Editing a nanobody against a bacterial transposase domain

The target is a bacterial transposase IS111A/IS1328/IS1533 N-terminal domain-containing protein, possibly just one domain of it: MRKQANTKKDRATARDIILISKIYQSFEALEETLGKLKLEEPLFITHVAKKSFAEIIFKNIDEAEQKKLQEECRKKLN

The starting nanobody, numbered sequentially along its chain, is: QVQLQESGGGLVQAGGSLRLSCAASGSIESIKNIGWYRQAPGKQREFVAISYTGSAAYAGSVKGRFTISRDNAKNTVYLQMNSLEPEDTAVYYCNVFIFFQEYWGQGTQVTVSA

A model of the two together, with the target as the first chain:
């Protein structure tokens, strides 16, 4: 009953991880810019949105994919 | 992995001051935001303050009375609480969100008597 479509699914999953990581990093860049402008309320709203996005993503993927996302985001830190 | 330890809570009379500390373990250079939340008995946890590099945001109820500051050399964030009111009584938690993961400390009790 279970079919291994791993090659196509694995490629789509890897692409998804990269794109999701870019979305997360875009939230962080926006937070940084809003902070520089001293726009406190928009900064907090953006922070909440980032956390909500991340929570929704994590609850819909397994632990192995969670770790891959964290590693991808970590690579982008200096 | 990030571990957070709060300290500095206690009992104080209205009008008094307290300074809470949050010591973080792990690479704090990676942590762009460290915040404080609080929870009074029978109430939901609510936002108090959040520190970013070079900026901060505060809940309206504490703005002007509370100041968050950051000492990266000590991996520590502080919450200076002035002009305390009985309504500030709560367990105060520090919070970090990094790499899709939220981390909480165990909390420190602040009690403000009339």
């Amino acid at each position: 009953m279970r079919k291994q479509a791993n090659t196509k699914k694995d490629r789509a999953t890897a692409r998804d991880i990269i794109l999701i990581s870019k979305i997360y990093q875009s939230f962080e860049a926006l937070e940084e810019t809003l902070g520089k402008l001293k726009l406190e309320e928009p900064l907090f709203i953006t922070h909440v949105a980032k956390k909500s996005f991340a929570e929704i993503i994590f609850k819909n993927i397994d632990e192995a994919e969670q770790k891959k996302l964290q590693e991808e985001c970590r690579k982008k830190l200096n | 992995q990030v571990q957070l330890q709060e300290s500095g809570g206690g009992l104080v009379q209205a009008g008094g001051s307290l300074r809470l500390s949050c010591a973080a373990s792990g690479s704090i250079e990676s942590i762009k935001n460290i915040g404080w939340y609080r929870q009074a008995p029978g109430k939901q946890r609510e936002f108090v303050a959040i520190s970013y590099t070079g900026s901060a945001a505060y809940a309206g109820s504490v703005k002007g009375r509370f100041t968050i500051s950051r000492d990266n050399a000590k991996n520590t964030v502080y919450l200076q609480m002035n002009s305390l009111e009985p309504e500030d009584t709560a367990v105060y938690y520090c919070n970090v969100f990094i790499f899709f993961q939220e981390y909480w400390g165990q909390g420190t009790q602040v009690t403000v008597s009339a």

Every structure and binding outcome here is a prediction from modeled complexes, not a measurement.

Problem: The binder's G54, in CDR2, makes a backbone hydrogen bond to target K38. Its F100, in CDR3, nestles among target I20, Y24, F53, A54, I57, F58, L69 and C73. What does G54E + F100E do?

Solution: The pair is predicted to be highly deleterious and is dropped. No reliable complex forms in the model. Burying a charge in that hydrophobic pocket is probably costly, though losing the flexible glycine may contribute.

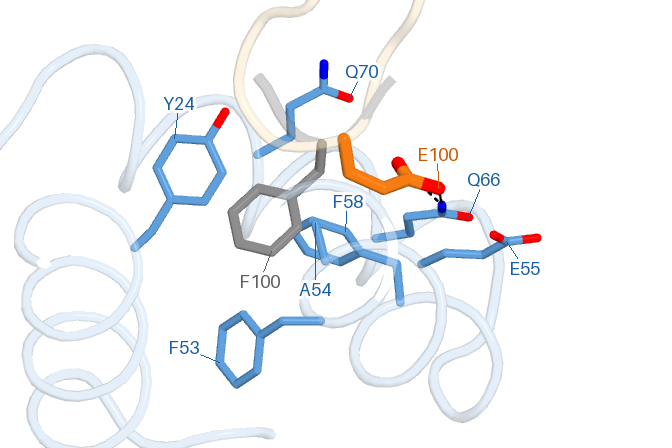
F100E near target Y24, F53 and F58, with the old side chain gray, the new one orange and target residues blue. Throughout, dashed lines are the polar contacts of just the one model drawn; some don't hold up in repeat predictions, and the text doesn't count them.

Problem: In CDR3, F97 lies against target Y24, K50, K51 and A54, while I98 only grazes Y24. How does F97Y + I98M fare?

Solution: It is predicted to be roughly neutral and is not kept. Y97 retains all those neighbors but A54, M98 stays peripheral, and binder F99 and F100 shed some packing. Similar side chains seem to do similar jobs here.

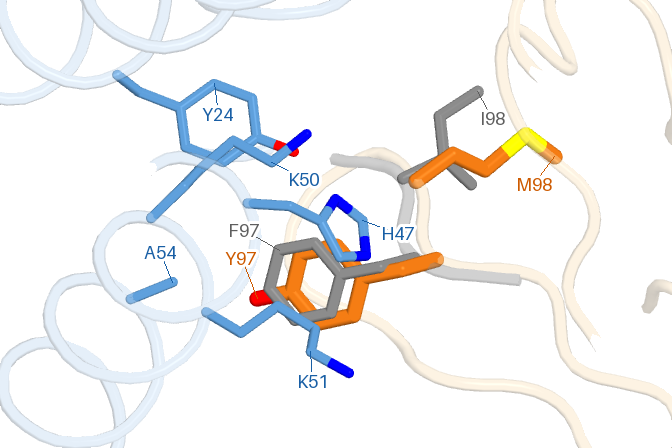
F97Y + I98M beside target Y24, K50 and K51.

Problem: I50 in CDR2 touches target H47, F100 fills the pocket, and E102 in CDR3 forms a salt bridge with target K51 while sitting near the like-charged E55. What comes of I50S + F100L + E102P?

Solution: The calculation strongly disfavors it, leaving the starting design in place. The binding pose is uncertain. Smaller side chains, a lost charge pair and a proline-constrained loop could each be responsible.

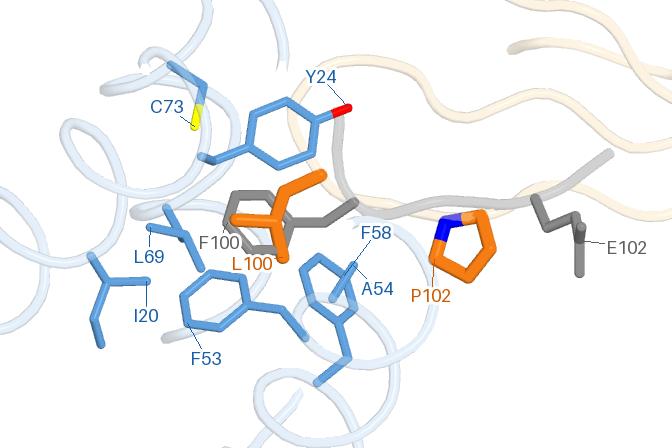
F100L + E102P, with target Y24, F53 and F58.

Problem: A57 in CDR2 touches target E40, and F97 rests on target Y24, K50, K51 and A54. What happens with A57H + F97L?

Solution: This variant is predicted to bind better and becomes the working design. H57 and binder I50 reach target F44, while L97 keeps Y24, K50 and K51. Binder N95 gains a hydrogen bond to K51, although binder K63 loses its salt bridge to E40. Fuller coverage of the aromatic F44 may explain the gain, but neither edit is tested alone.

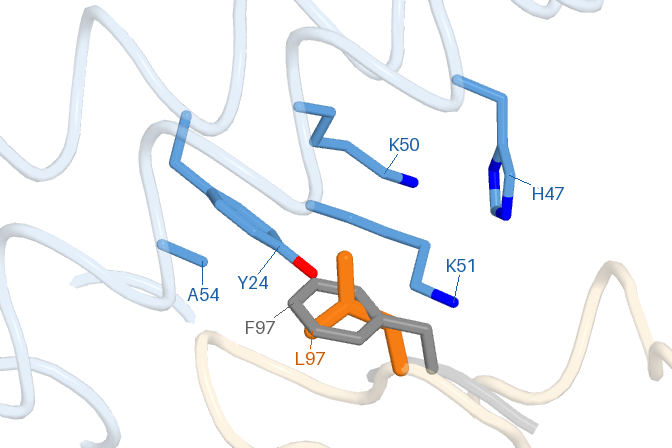
F97L beside target Y24, K50 and K51.

Problem: K32 in CDR1 brushes target E28, and Y52 in CDR2 now sits against target L43, F44 and H47. What is the effect of K32Q + Y52R?

Solution: It is predicted to weaken binding and is set aside. Q32 remains marginal. R52 turns toward target E31 and E32, forming a salt bridge with E31 but approaching the positive K50. That repulsion, and lost packing around L43 and F44, may outweigh the new charge pair.

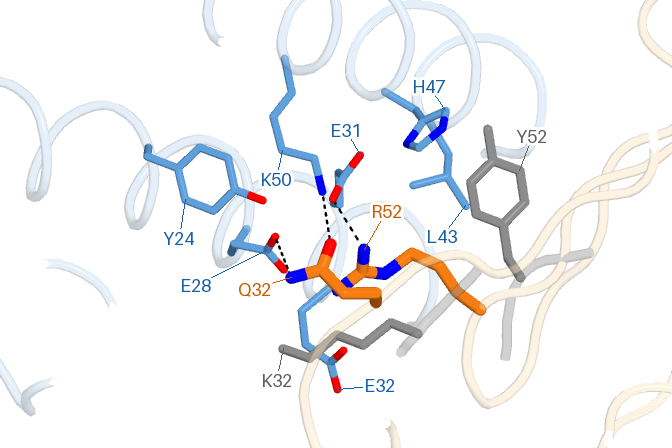
Y52R + K32Q near target E28, E31 and K50.

Problem: L97 contacts target Y24, K50 and K51, while F100 occupies the pocket and hydrogen-bonds to Y24 through its backbone. How does L97Y + F100W compare?

Solution: It is inferior by the score, so the working design stands. Y97 trades Y24 for H47. W100 reaches target I23, F27, K50 and Q70 but leaves F53 and L69, and its backbone bond moves to Q70. The larger ring may seat differently, disturbing the loop.

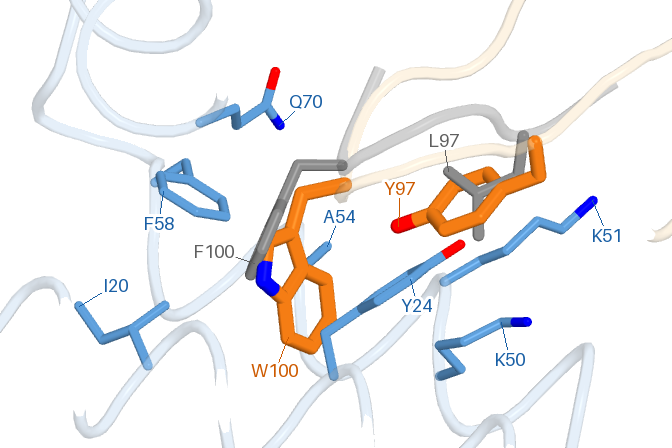
F100W + L97Y among target I20, Y24, K51 and F58.

Problem: N33 in CDR1 leans on target H47, and F100 sits in the pocket. Where does N33L + F100Y lead?

Solution: It is predicted to bind much worse and is discarded. The model cannot place the binder reliably. A hydroxyl may suit the oily pocket poorly, or position 33 may need its small polar side chain.

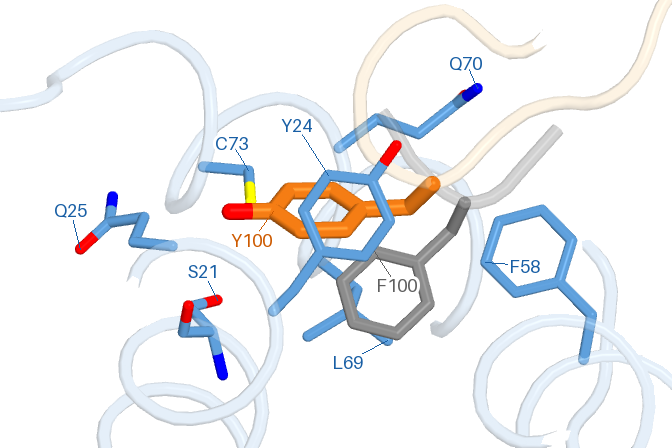
F100Y overlaid on the earlier design's pose, near target Y24, L69 and C73.

Problem: In CDR2, T53 has no consistent contact with the target, and S55 touches target E40. What does T53R + S55V bring?

Solution: The pair is predicted to be beneficial and is carried forward. R53 forms a salt bridge with target E31, hydrogen-bonds to the E28 backbone and lies along E32 and L43. V55 meets target G35, K38, E40 and L43. A positive charge on this acidic helix and extra nonpolar contact beside it plausibly both help.

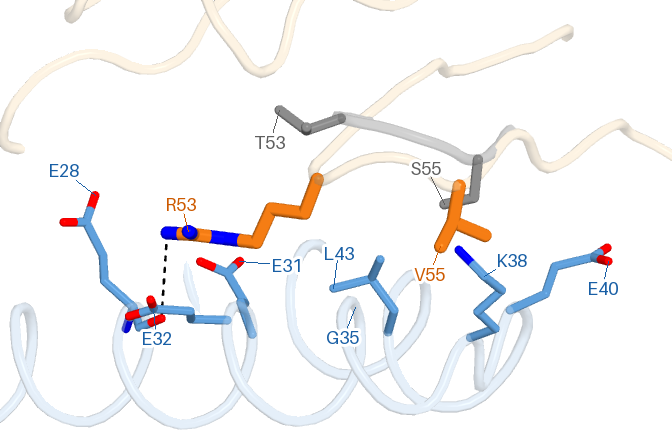
S55V + T53R near target E28, E31, E40 and L43.

Problem: E29 in CDR1 makes no lasting target contact. Y52 hydrogen-bonds to target E31 and K50 and touches L43 and H47. F99 in CDR3 lies on target Q70, C73, R74 and L77, with backbone bonds to Y24 and Q70. What about E29T + Y52T + F99Y?

Solution: The calculation favors this set, making it the working design. T29 stays off the interface, T52 touches only L43, and Y99 preserves the phenylalanine's contacts. Binder R53 adds a salt bridge to target E28, and binder I50 regains H47. The smaller T52 may let its neighbors settle, but the contacts single out no edit.

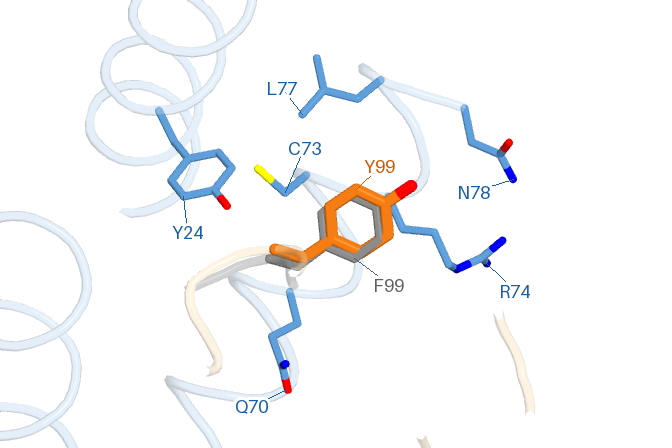
F99Y beside target Q70, C73, R74 and L77.

Problem: L97 now touches target H47, K50 and K51, and Y99 covers target Q70, C73, R74 and L77. How does L97Y + Y99H turn out?

Solution: Predicted binding is far weaker, and neither edit is retained. No dependable pose emerges. Tyrosine at 97 was tolerated in an earlier background, so suspicion leans toward the smaller, more polar histidine.

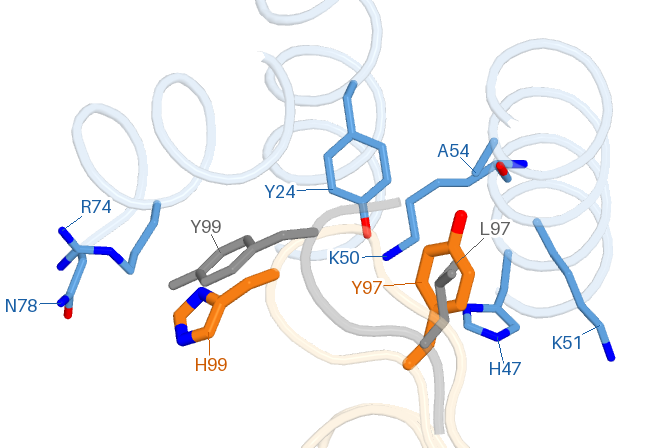
L97Y + Y99H overlaid on the earlier design's pose, near target K50, K51 and R74.

Problem: N33 contacts target H47, Y99 lies along the helix bearing target C73, and Y103 in CDR3 skims target Q70. What follows from N33I + Y99F + Y103H?

Solution: The trio is far inferior by the score and is dropped. Its placement on the target is unresolved. Earlier designs accommodated F99, which points tentatively to N33I or Y103H.

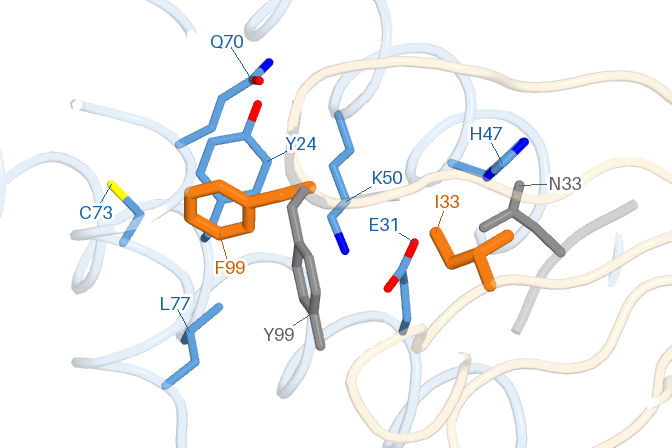
Y99F + N33I near target H47, C73 and L77.

Problem: N33 meets target H47, while Y99 and F100 press their rings against the target on either side of C73. What does N33L + Y99R + F100Q do?

Solution: It is predicted to be severely deleterious and is not adopted. The model finds no trustworthy arrangement. Swapping both rings for polar chains likely removes much hydrophobic contact, and N33L may add to the cost.

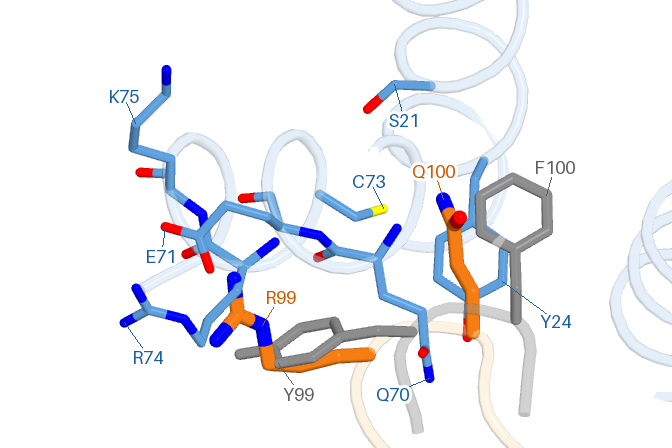
F100Q + Y99R overlaid on the earlier design's pose, near target Y24, C73 and R74.

Problem: In CDR2, A56 lightly touches target E40, while H57 hydrogen-bonds to E40 and rests on target F44. How does A56G + H57G perform?

Solution: Binding is predicted to be much worse, so both edits are discarded. The glycines merely graze target E40 and L43. Binder I50 loses F44, and binder R53 swaps its salt bridge with E28 for one with E32. Removing the histidine and loosening the backbone probably unsettle CDR2.

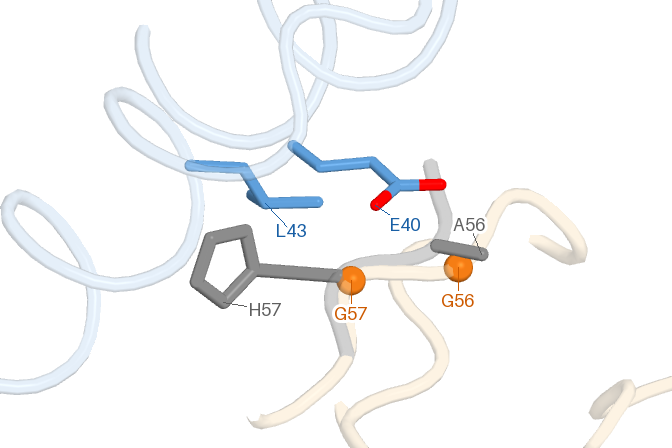
H57G + A56G near target E40 and L43, with the old binder overlaid on the new pose.

Problem: V55 sits against target E40 and L43, and Y99 against target Q70, C73, R74 and L77. What results from V55T + Y99S?

Solution: The pair is heavily disfavored by the calculation and left behind. No convincing pose is found. Serine cannot cover the ring's footprint, which seems a greater loss than making position 55 more polar.

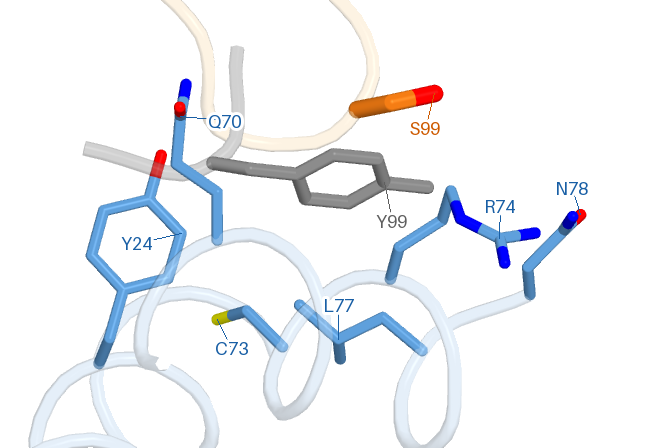
Y99S overlaid on the earlier design's pose, beside target C73, R74 and L77.

Problem: L97 spans target H47, K50 and K51, and Y99 combines ring packing with backbone bonds to target Y24 and Q70. What happens with L97I + Y99G?

Solution: The edits are predicted to weaken binding greatly and are not kept. I97 touches only K51, G99 keeps only the bond to Y24, and binder F100 loses its own bond to Y24 and its contact with I20. The ring at 99 may help seat the whole loop.

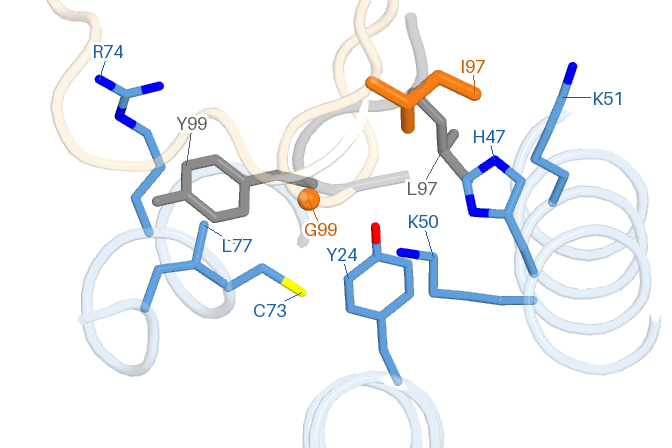
Y99G + L97I near target Y24, K51 and C73.

Problem: V55 contacts target E40 and L43. In CDR3, I98 brushes target Y24 and Q70, and Q101 lies on target F58. How does V55I + I98Q + Q101W fare?

Solution: It is markedly inferior by the score, leaving the working design unchanged. I55 adds target G35 and K38, Q98 stays marginal, and W101 leaves F58 for Q66 and Q70. Binder Y99 loses both backbone bonds, and binder R53 its salt bridge to E31. The new side chains may shift the loops out of register.

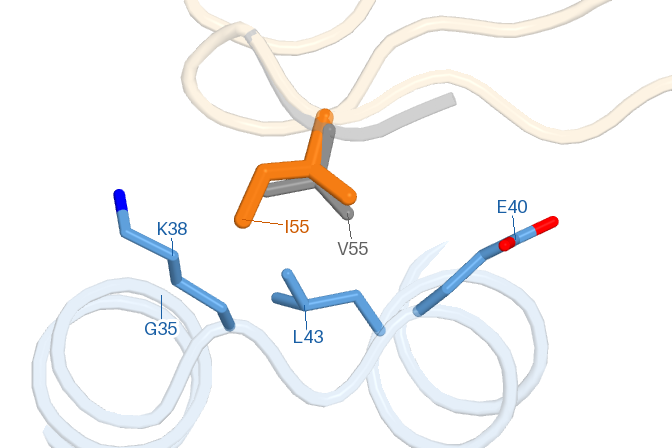
V55I among target G35, K38, E40 and L43.

Problem: T52 touches target L43, and E102 forms a salt bridge with target K51. What is the effect of T52S + E102W?

Solution: This pair is predicted to bind far worse and is dropped. S52 still meets L43. W102 gives up the salt bridge to lie on target A54, E55 and F58, while binder Y99 loses Q70. The added packing apparently fails to repay those losses.

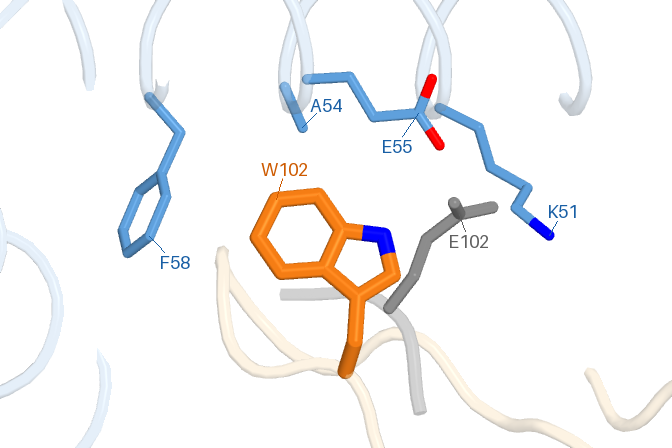
E102W near target K51, A54, E55 and F58.

The best design overall, predicted to bind far better than the start, carries E29T + Y52T + T53R + S55V + A57H + F97L + F99Y: QVQLQESGGGLVQAGGSLRLSCAASGSITSIKNIGWYRQAPGKQREFVAISTRGVAHYAGSVKGRFTISRDNAKNTVYLQMNSLEPEDTAVYYCNVLIYFQEYWGQGTQVTVSA

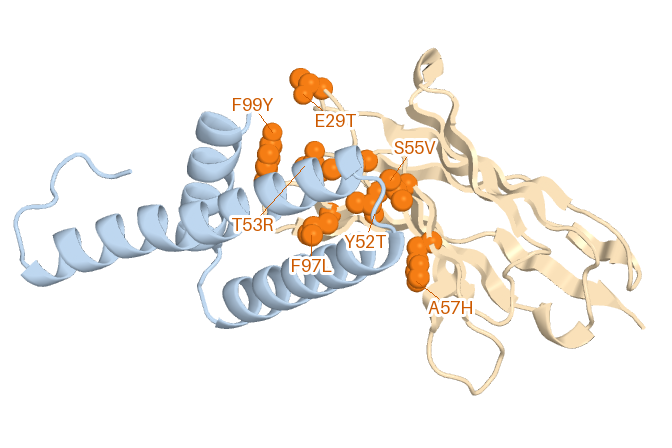
The final complex, with the target pale blue, the binder pale orange and side chains that differ from the start as orange spheres.

What does this target want from a binder? In CDR3, the predictions favor phenylalanine at 100 for the hydrophobic pocket around target Y24, F53 and F58. They favor tyrosine or phenylalanine at 99 against target C73 and L77, with backbone bonds to Y24 and Q70 intact. Around target K51, they favor leucine at 97 and glutamate at 102, alongside a hydrogen bond from the binder's framework Y37.

In CDR2, the favored combination is arginine at 53 facing target E28 and E31, compact threonine at 52 and valine at 55 against L43, and histidine at 57 bridging E40 and F44. Binder F47 and I50 also cover F44, and binder N33 rests on H47.

The predictions disfavor variants with small or strongly polar residues at 99 or 100, tryptophan at 100 to 102, glycines at 56 and 57, arginine at 52, or aliphatic replacements for N33. Because every trial combines edits, these preferences for individual positions remain inferences.